A loop phenylalanine is the most distinctive residue of this site on the MmcQ-like protein from Aeromicrobium, and both helices of a 72-residue minibinder gathered around it in the starting model. All structures and outcomes here are computational predictions, and none comes from an assay.

Target: MTDVHAVCLALPGASLTFPFGEETAVFKVGGKVFAITAAESPTHVTLKAEPEEVTGLVDTYESVARGYHMNKKHWITVQVDGALPAGLVEELVEDSYDLVVDNLPARDRP

Starting binder: NSGLTLEQRYRRFRDNFRDAMDMLRDELHDDDDPEARRFYFELVDEQIRRVDREFPRYAGAFRALADRYRNP

This is the structural model for those sequences.
């Protein structure tokens, strides 16, 4: 089972916040959100994705849905229950982080 | 966090709230998803109620900030 918190916090400049209350962990880089998940024992994680990839991911994987509570064109919610191919959750977290970093001003990048 | 004063905990809450709401607002304007819009306004209201309970000293200041997100 992927340790979502550890994967997120290993990324350069990542920080953990609780803007929606203590039960929801929000991970930021450069002041911008790249991952949203439960503060304890996460079973899924909401991540940013390229709009052209969102539909394909949702259509391909039962464990991927359009982002809960978020812009459905830009966010996905990924189940971290072991049903996805090994390494895919980690890859999607890193892709979300990279998307966010790529849109930061250079001085705010880690 | 037991190492932070009440004021420091409120400021961290406030700053995180602002950053998260800015992101949600930008995402809302790029999409006409009714569920995302409903969540956005419900979150503003819930965070106001949370400050009233947990940080009552700051309730007035927080409501002024939160009202900016209700009336963009």
């Amino acid at each position: 089972m992927t340790d979502v918190h550890a994967v997120c916090l290993a990324l350069p400049g990542a920080s953990l916040t609780f803007p929606f209350g203590e039960e929801t962990a929000v991970f930021k880089v450069g002041g911008k959100v790249f991952a949203i998940t439960a503060a304890e024992s996460p079973t899924h994680v909401t991540l940013k994705a390229e709009p052209e990839e969102v539909t394909g991911l949702v259509d391909t994987y039962e464990s991927v849905a359009r982002g809960y509570h978020m812009n459905k064109k830009h966010w996905i919610t990924v189940q971290v229950d072991g049903a996805l191919p090994a390494g895919l959750v980690e890859e999607l977290v890193e892709d979300s982080y990279d998307l966010v970093v790529d849109n930061l001003p250079a001085r705010d990048r880690p | 966090n037991s190492g932070l004063t009440l004021e420091q905990r409120y400021r961290r809450f406030r700053d995180n709230f602002r950053d998260a709401m800015d992101m949600l607002r930008d995402e809302l304007h790029d999409d006409d998803d009714p569920e995302a819009r409903r969540f956005y306004f419900e979150l503003v209201d819930e965070q106001i109620r949370r400050v009233d309970r947990e940080f009552p000293r700051y309730a007035g200041a927080f409501r002024a900030l939160a009202d900016r997100y209700r009336n963009p």

That phenylalanine, target F20, met binder A20 and L24 from helix 1, and F39 and L43 from helix 2. A second target loop, Y68 through H74, laid M70 against binder M23, L24 and A36. Acidic binder residues surrounded these nonpolar contacts: D19 paired with target K28, E27 reached target N71 and W75, and D33 and E35 paired with target K72. Every replacement below was made in the binder.

## Variant 1: positions 31 and 50

D31->S + R50->A ranked about level with the starting design, which remained the running best. In the binder's loop, D31 had rested against target N71, which serine only grazed. On helix 2, R50 had brushed target F20 and G21, while alanine made no lasting contact. Neither original side chain seemed to contribute much.

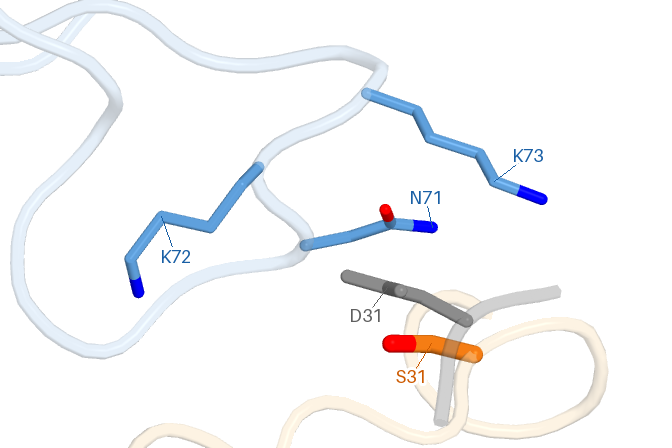
D31->S near target N71, K72 and K73, with the old side chain in gray, the new one in orange and target residues in blue. Here and below, any dashes link polar atoms that lie close in one sampled model; the discussion ignores those that don't recur across predictions.

## Variant 2: position 35

E35->L was predicted to destabilize the complex and was dropped. From helix 2, glutamate had lain against target H69, hydrogen-bonded to its backbone and side chain, and formed a salt bridge with target K72. The leucine variant could not be placed reliably on the target. A hydrocarbon side chain cannot make those polar bonds, which probably explains the loss.

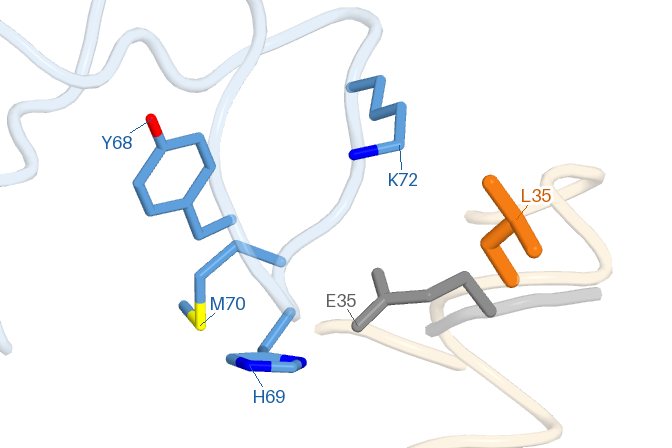
E35->L beside target Y68, H69, M70 and K72.

## Variant 3: positions 19 and 33

D19->S + D33->V was predicted to bind worse, so the starting design stayed. Binder D19 had formed a salt bridge with target K28, and D33 another with target K72. With both charges removed, the model gave no dependable arrangement. Leaving the lysines without those partners was a plausible cause, though the cost could not be divided between the replacements.

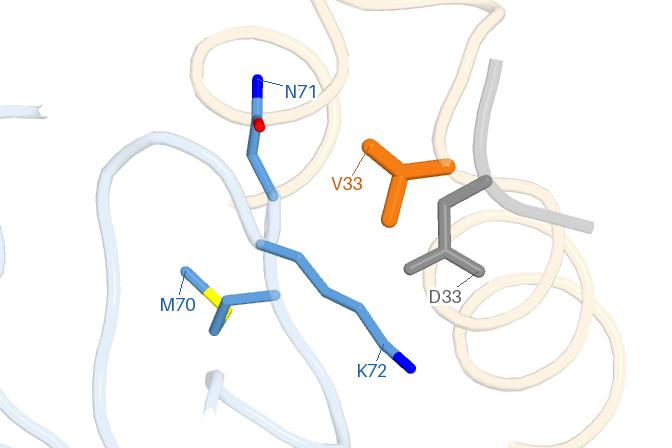
D33->V with target M70, N71 and K72.

## Variant 4: positions 24 and 50

The predicted effect of L24->M + R50->Y was neutral, and neither was kept. On helix 1, methionine retained leucine's contact with target F20 but lost target M70. Tyrosine settled against target G21, which arginine had only skimmed. Elsewhere, binder Q47 gained target F20 and binder D31 left target N71, so gains and losses may have cancelled.

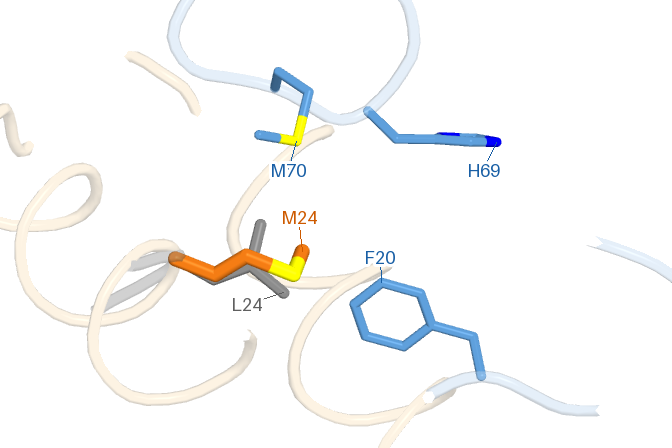
L24->M near target F20, H69 and M70.

## Variant 5: position 23

M23->F was predicted to stabilize the complex and became the running best. From helix 1, methionine had touched target V33 and M70. Phenylalanine kept both and also reached I36 and W75 on the target's strands. These residues make a hydrophobic patch, which a broad, rigid ring probably filled more completely than a slim, flexible chain.

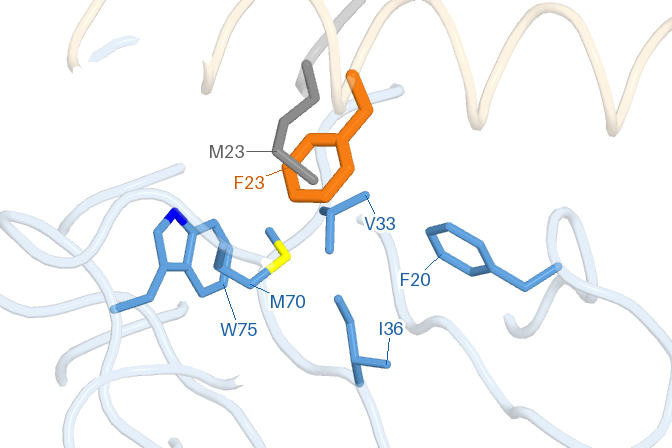
M23->F among target F20, V33, I36, M70 and W75.

## Variant 6: positions 19 and 43

D19->E + L43->F ranked far higher, and both replacements joined F23 in the running best. Glutamate preserved the salt bridge to target K28 while adding a hydrogen bond to target T17 and contact with target P19, plausibly through the reach of its extra methylene. On helix 2, F43 met target F20 as leucine had, now pairing aromatic rings.

The gain came although binder D33 lost its salt bridge to target K72 and binder E35 lost its hydrogen bond to the target H69 side chain. Neither replacement was tried alone, so the credit belongs to the pair.

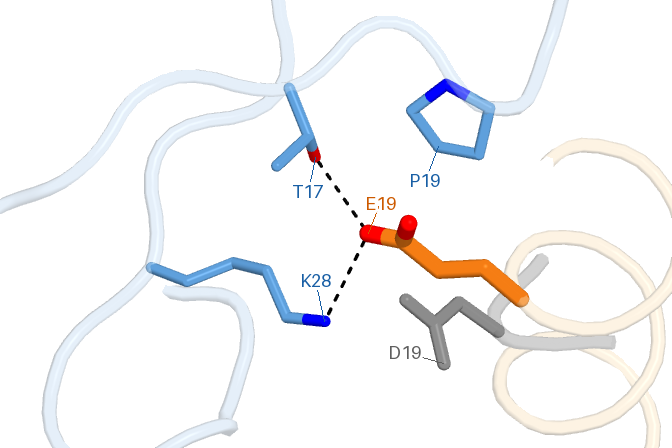
D19->E with target T17, P19 and K28.

## Variant 7: position 36

A36->L was predicted to bind about as well as the running best and was not adopted. Alanine on helix 2 had touched target M70, and leucine extended to target N71 as well. Binder E27 and D30 gained contacts with N71, but E27 lost target M70. There was apparently room for a larger side chain, with no net benefit.

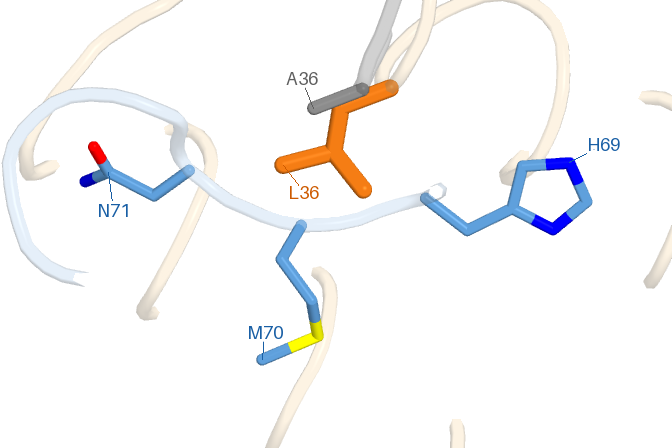
A36->L beside target H69, M70 and N71.

## Variant 8: position 33

D33->P was computed to be unfavorable and was set aside. Aspartate had lain against target N71 and K72, whereas proline kept only K72. Nearby, binder D31 exchanged its close packing with target N71 and K73 for a salt bridge to K73, and binder E27 lost target M70. Proline removes the charge and restricts the backbone, either of which could have shifted the loop.

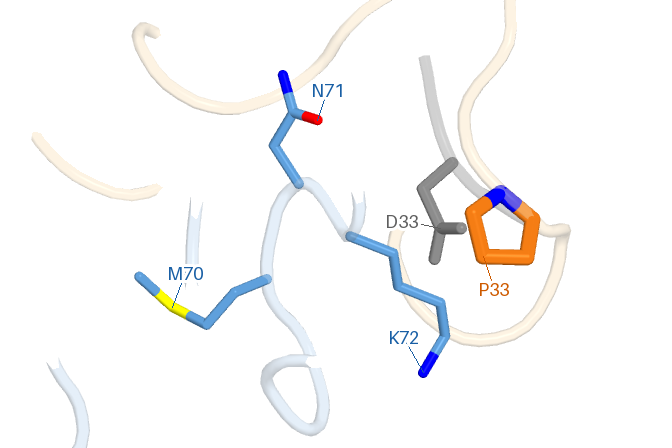
D33->P near target M70, N71 and K72.

## Variant 9: positions 27 and 39

E27->K + F39->S was predicted to bind far worse, leaving the running best unchanged. Binder E27 had fitted against target M70 and W75 and hydrogen-bonded to N71 and W75, while binder F39 had leaned on target H69. No trustworthy complex emerged for the variant. Lysine's side chain cannot accept hydrogen bonds and brings positive charge toward a lysine-rich target loop, and serine gives up the aromatic surface. Either could have been responsible.

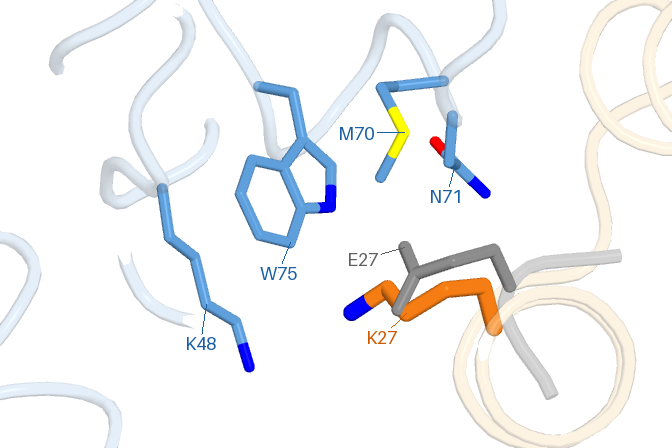
E27->K with target K48, M70, N71 and W75.

## Variant 10: position 44

V44->R was computed to be favorable and was carried into the running best. Neither valine nor arginine at this helix 2 position made a persistent contact with the target. The only new interaction was a hydrogen bond elsewhere, from binder D30 to target N71. The contacts did not really explain the gain, although an indirect effect on the binder's own fold is possible.

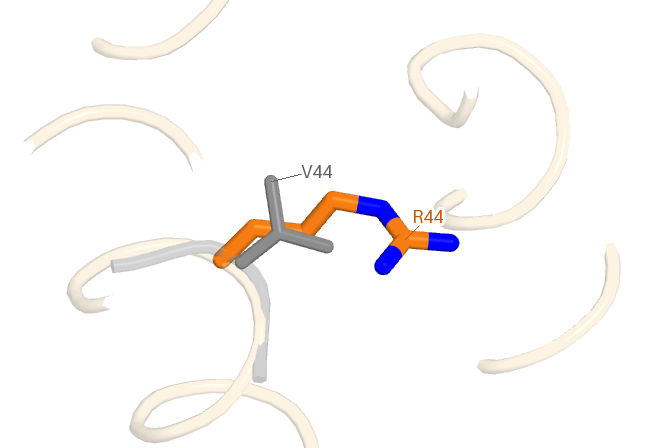
V44->R, with no target residue close enough to be drawn.

## Variant 11: position 33

D33->L ranked lower than the running best and was discarded. Leucine touched target N71 just as aspartate had. However, binder E27 lost its hydrogen bonds to N71 and its contact with target M70, while binder E19 gained packing against target T17. Together with the valine and proline variants, this suggested that aspartate helped position this part of the binder in a way nonpolar residues did not.

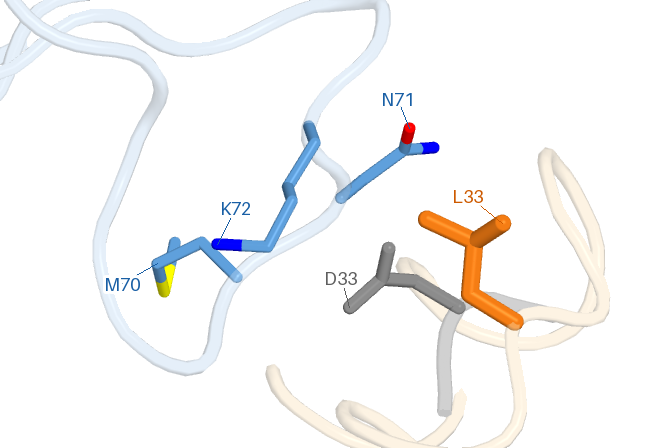
D33->L beside target M70, N71 and K72.

## Variant 12: position 31

D31->G was computed to be neutral, so aspartate stayed. Its contacts with target N71 and K73 gave way to a backbone hydrogen bond between glycine and N71. Binder E27 and D30 lost their hydrogen bonds to N71, while binder D33 gained one to the target K72 backbone and binder E19 packed against target T17. As with serine earlier, the side chain at 31 looked dispensable.

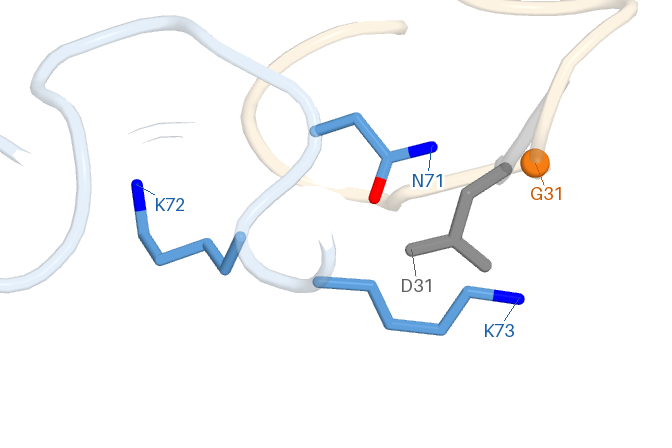
D31->G near target N71, K72 and K73.

## Variant 13: positions 27 and 43

The predicted effect of E27->R + F43->R was strongly negative, and the pair was rejected. Binder E27 had engaged target M70, N71 and W75, and binder F43 had rested on target F20. The variant's placement was too uncertain to read new contacts. Charge reversal at 27 again accompanied a large loss, but putting a charge beside the nonpolar F20 could have been just as damaging.

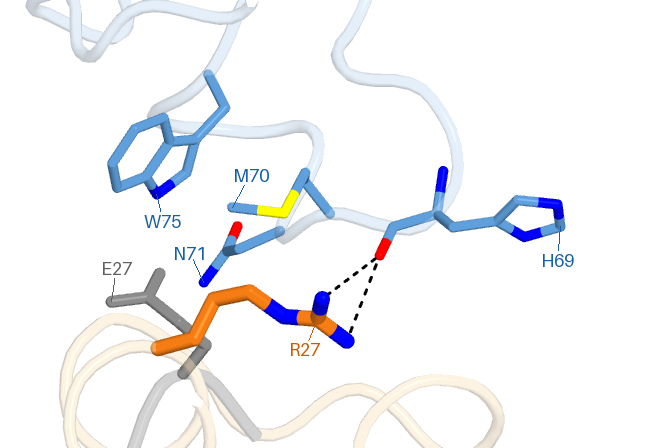
E27->R with target H69, M70, N71 and W75.

## Variant 14: position 29

H29->R left the ranking essentially unchanged and was not retained. Neither side chain engaged the target consistently from this spot on helix 1. Binder D33 regained its salt bridge with target K72 but left target N71, and binder E27 lost target M70. These rearrangements apparently balanced out.

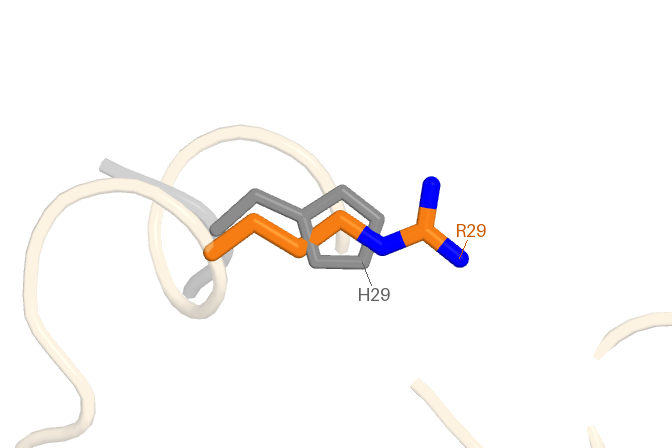
H29->R, with no target residue near enough to appear.

## Variant 15: position 16

N16->L was predicted to neither stabilize nor destabilize the complex, and the running best kept asparagine. On helix 1, N16 had hydrogen-bonded to the backbone of target F18 and touched target P19. Leucine kept only the P19 contact. The hydrogen bond may have been worth little in competition with water, or nonpolar contact may have made up for it.

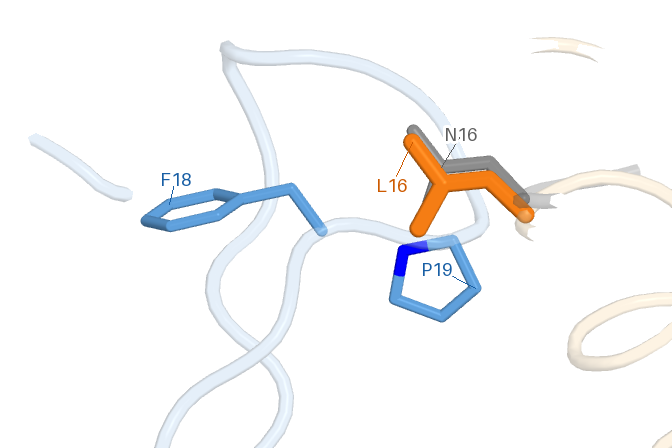
N16->L beside target F18 and P19.

## Variant 16: positions 23 and 39

F23->W + F39->I was computed to be highly unfavorable and was not kept. Tryptophan retained phenylalanine's contacts with target F20, V33, I36 and M70 but lost W75. Isoleucine held target H69 but lost F20. Binder E27 also lost its packing against W75 and its backbone hydrogen bond with target N71, and binder D31 left target K73. The indole may have been too bulky, or isoleucine too short to span both target loops, and this variant could not separate the two.

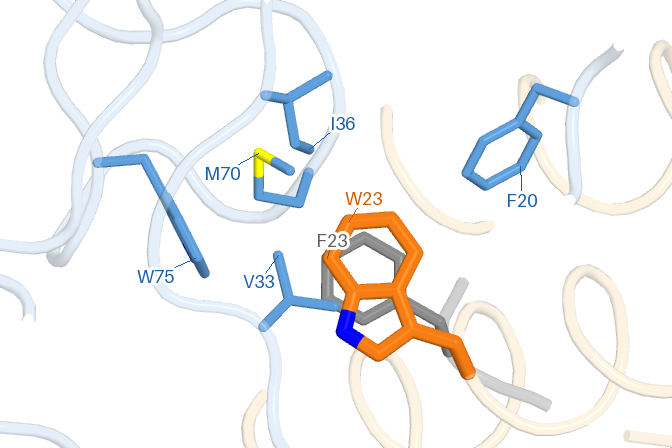
F23->W among target F20, V33, I36, M70 and W75.

## The overall best and the target's preferences

The best design was variant 10, carrying D19->E + M23->F + L43->F + V44->R. It ranked far higher than the start, and its interface was modelled with confidence.

Final binder: NSGLTLEQRYRRFRDNFREAMDFLRDELHDDDDPEARRFYFEFRDEQIRRVDREFPRYAGAFRALADRYRNP

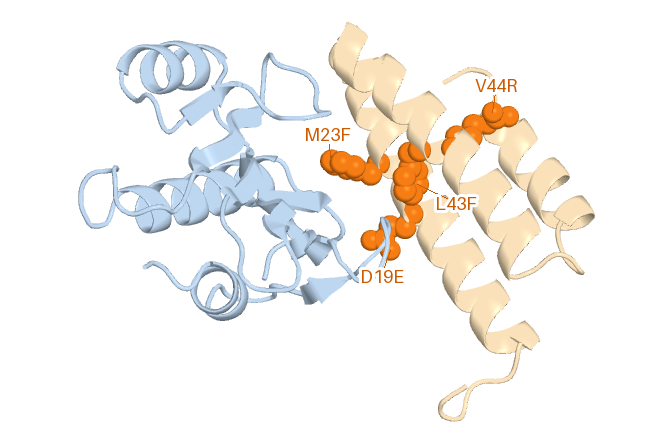
The whole final complex, with the target in pale blue, the binder in pale orange and the side chains that differ from the start as orange spheres.

The predictions favored an aromatic center. Phenylalanine at binder position 23 suited the patch formed by target F20, V33, I36, M70 and W75. Binder F39 and F43 joined A20 and L24 around target F20, although 39 and 43 were only ever changed alongside other positions.

Around that center, they favored acidic side chains that can also accept hydrogen bonds: binder E19 for target T17 and K28, binder E27 for target N71 and W75, and binder E35 for target H69 and K72. Aspartate was preferred at loop position 33, and arginine at 44 helped for reasons that remained unclear. Binder positions 16, 24, 29, 31, 36 and 50 tolerated the replacements tried without benefiting.

The predictions argued against nonpolar residues at binder positions 33 and 35. On the less direct evidence of paired replacements, they also disfavored positive charge at 27 or 43, serine at 19, smaller side chains at 39 and tryptophan at 23.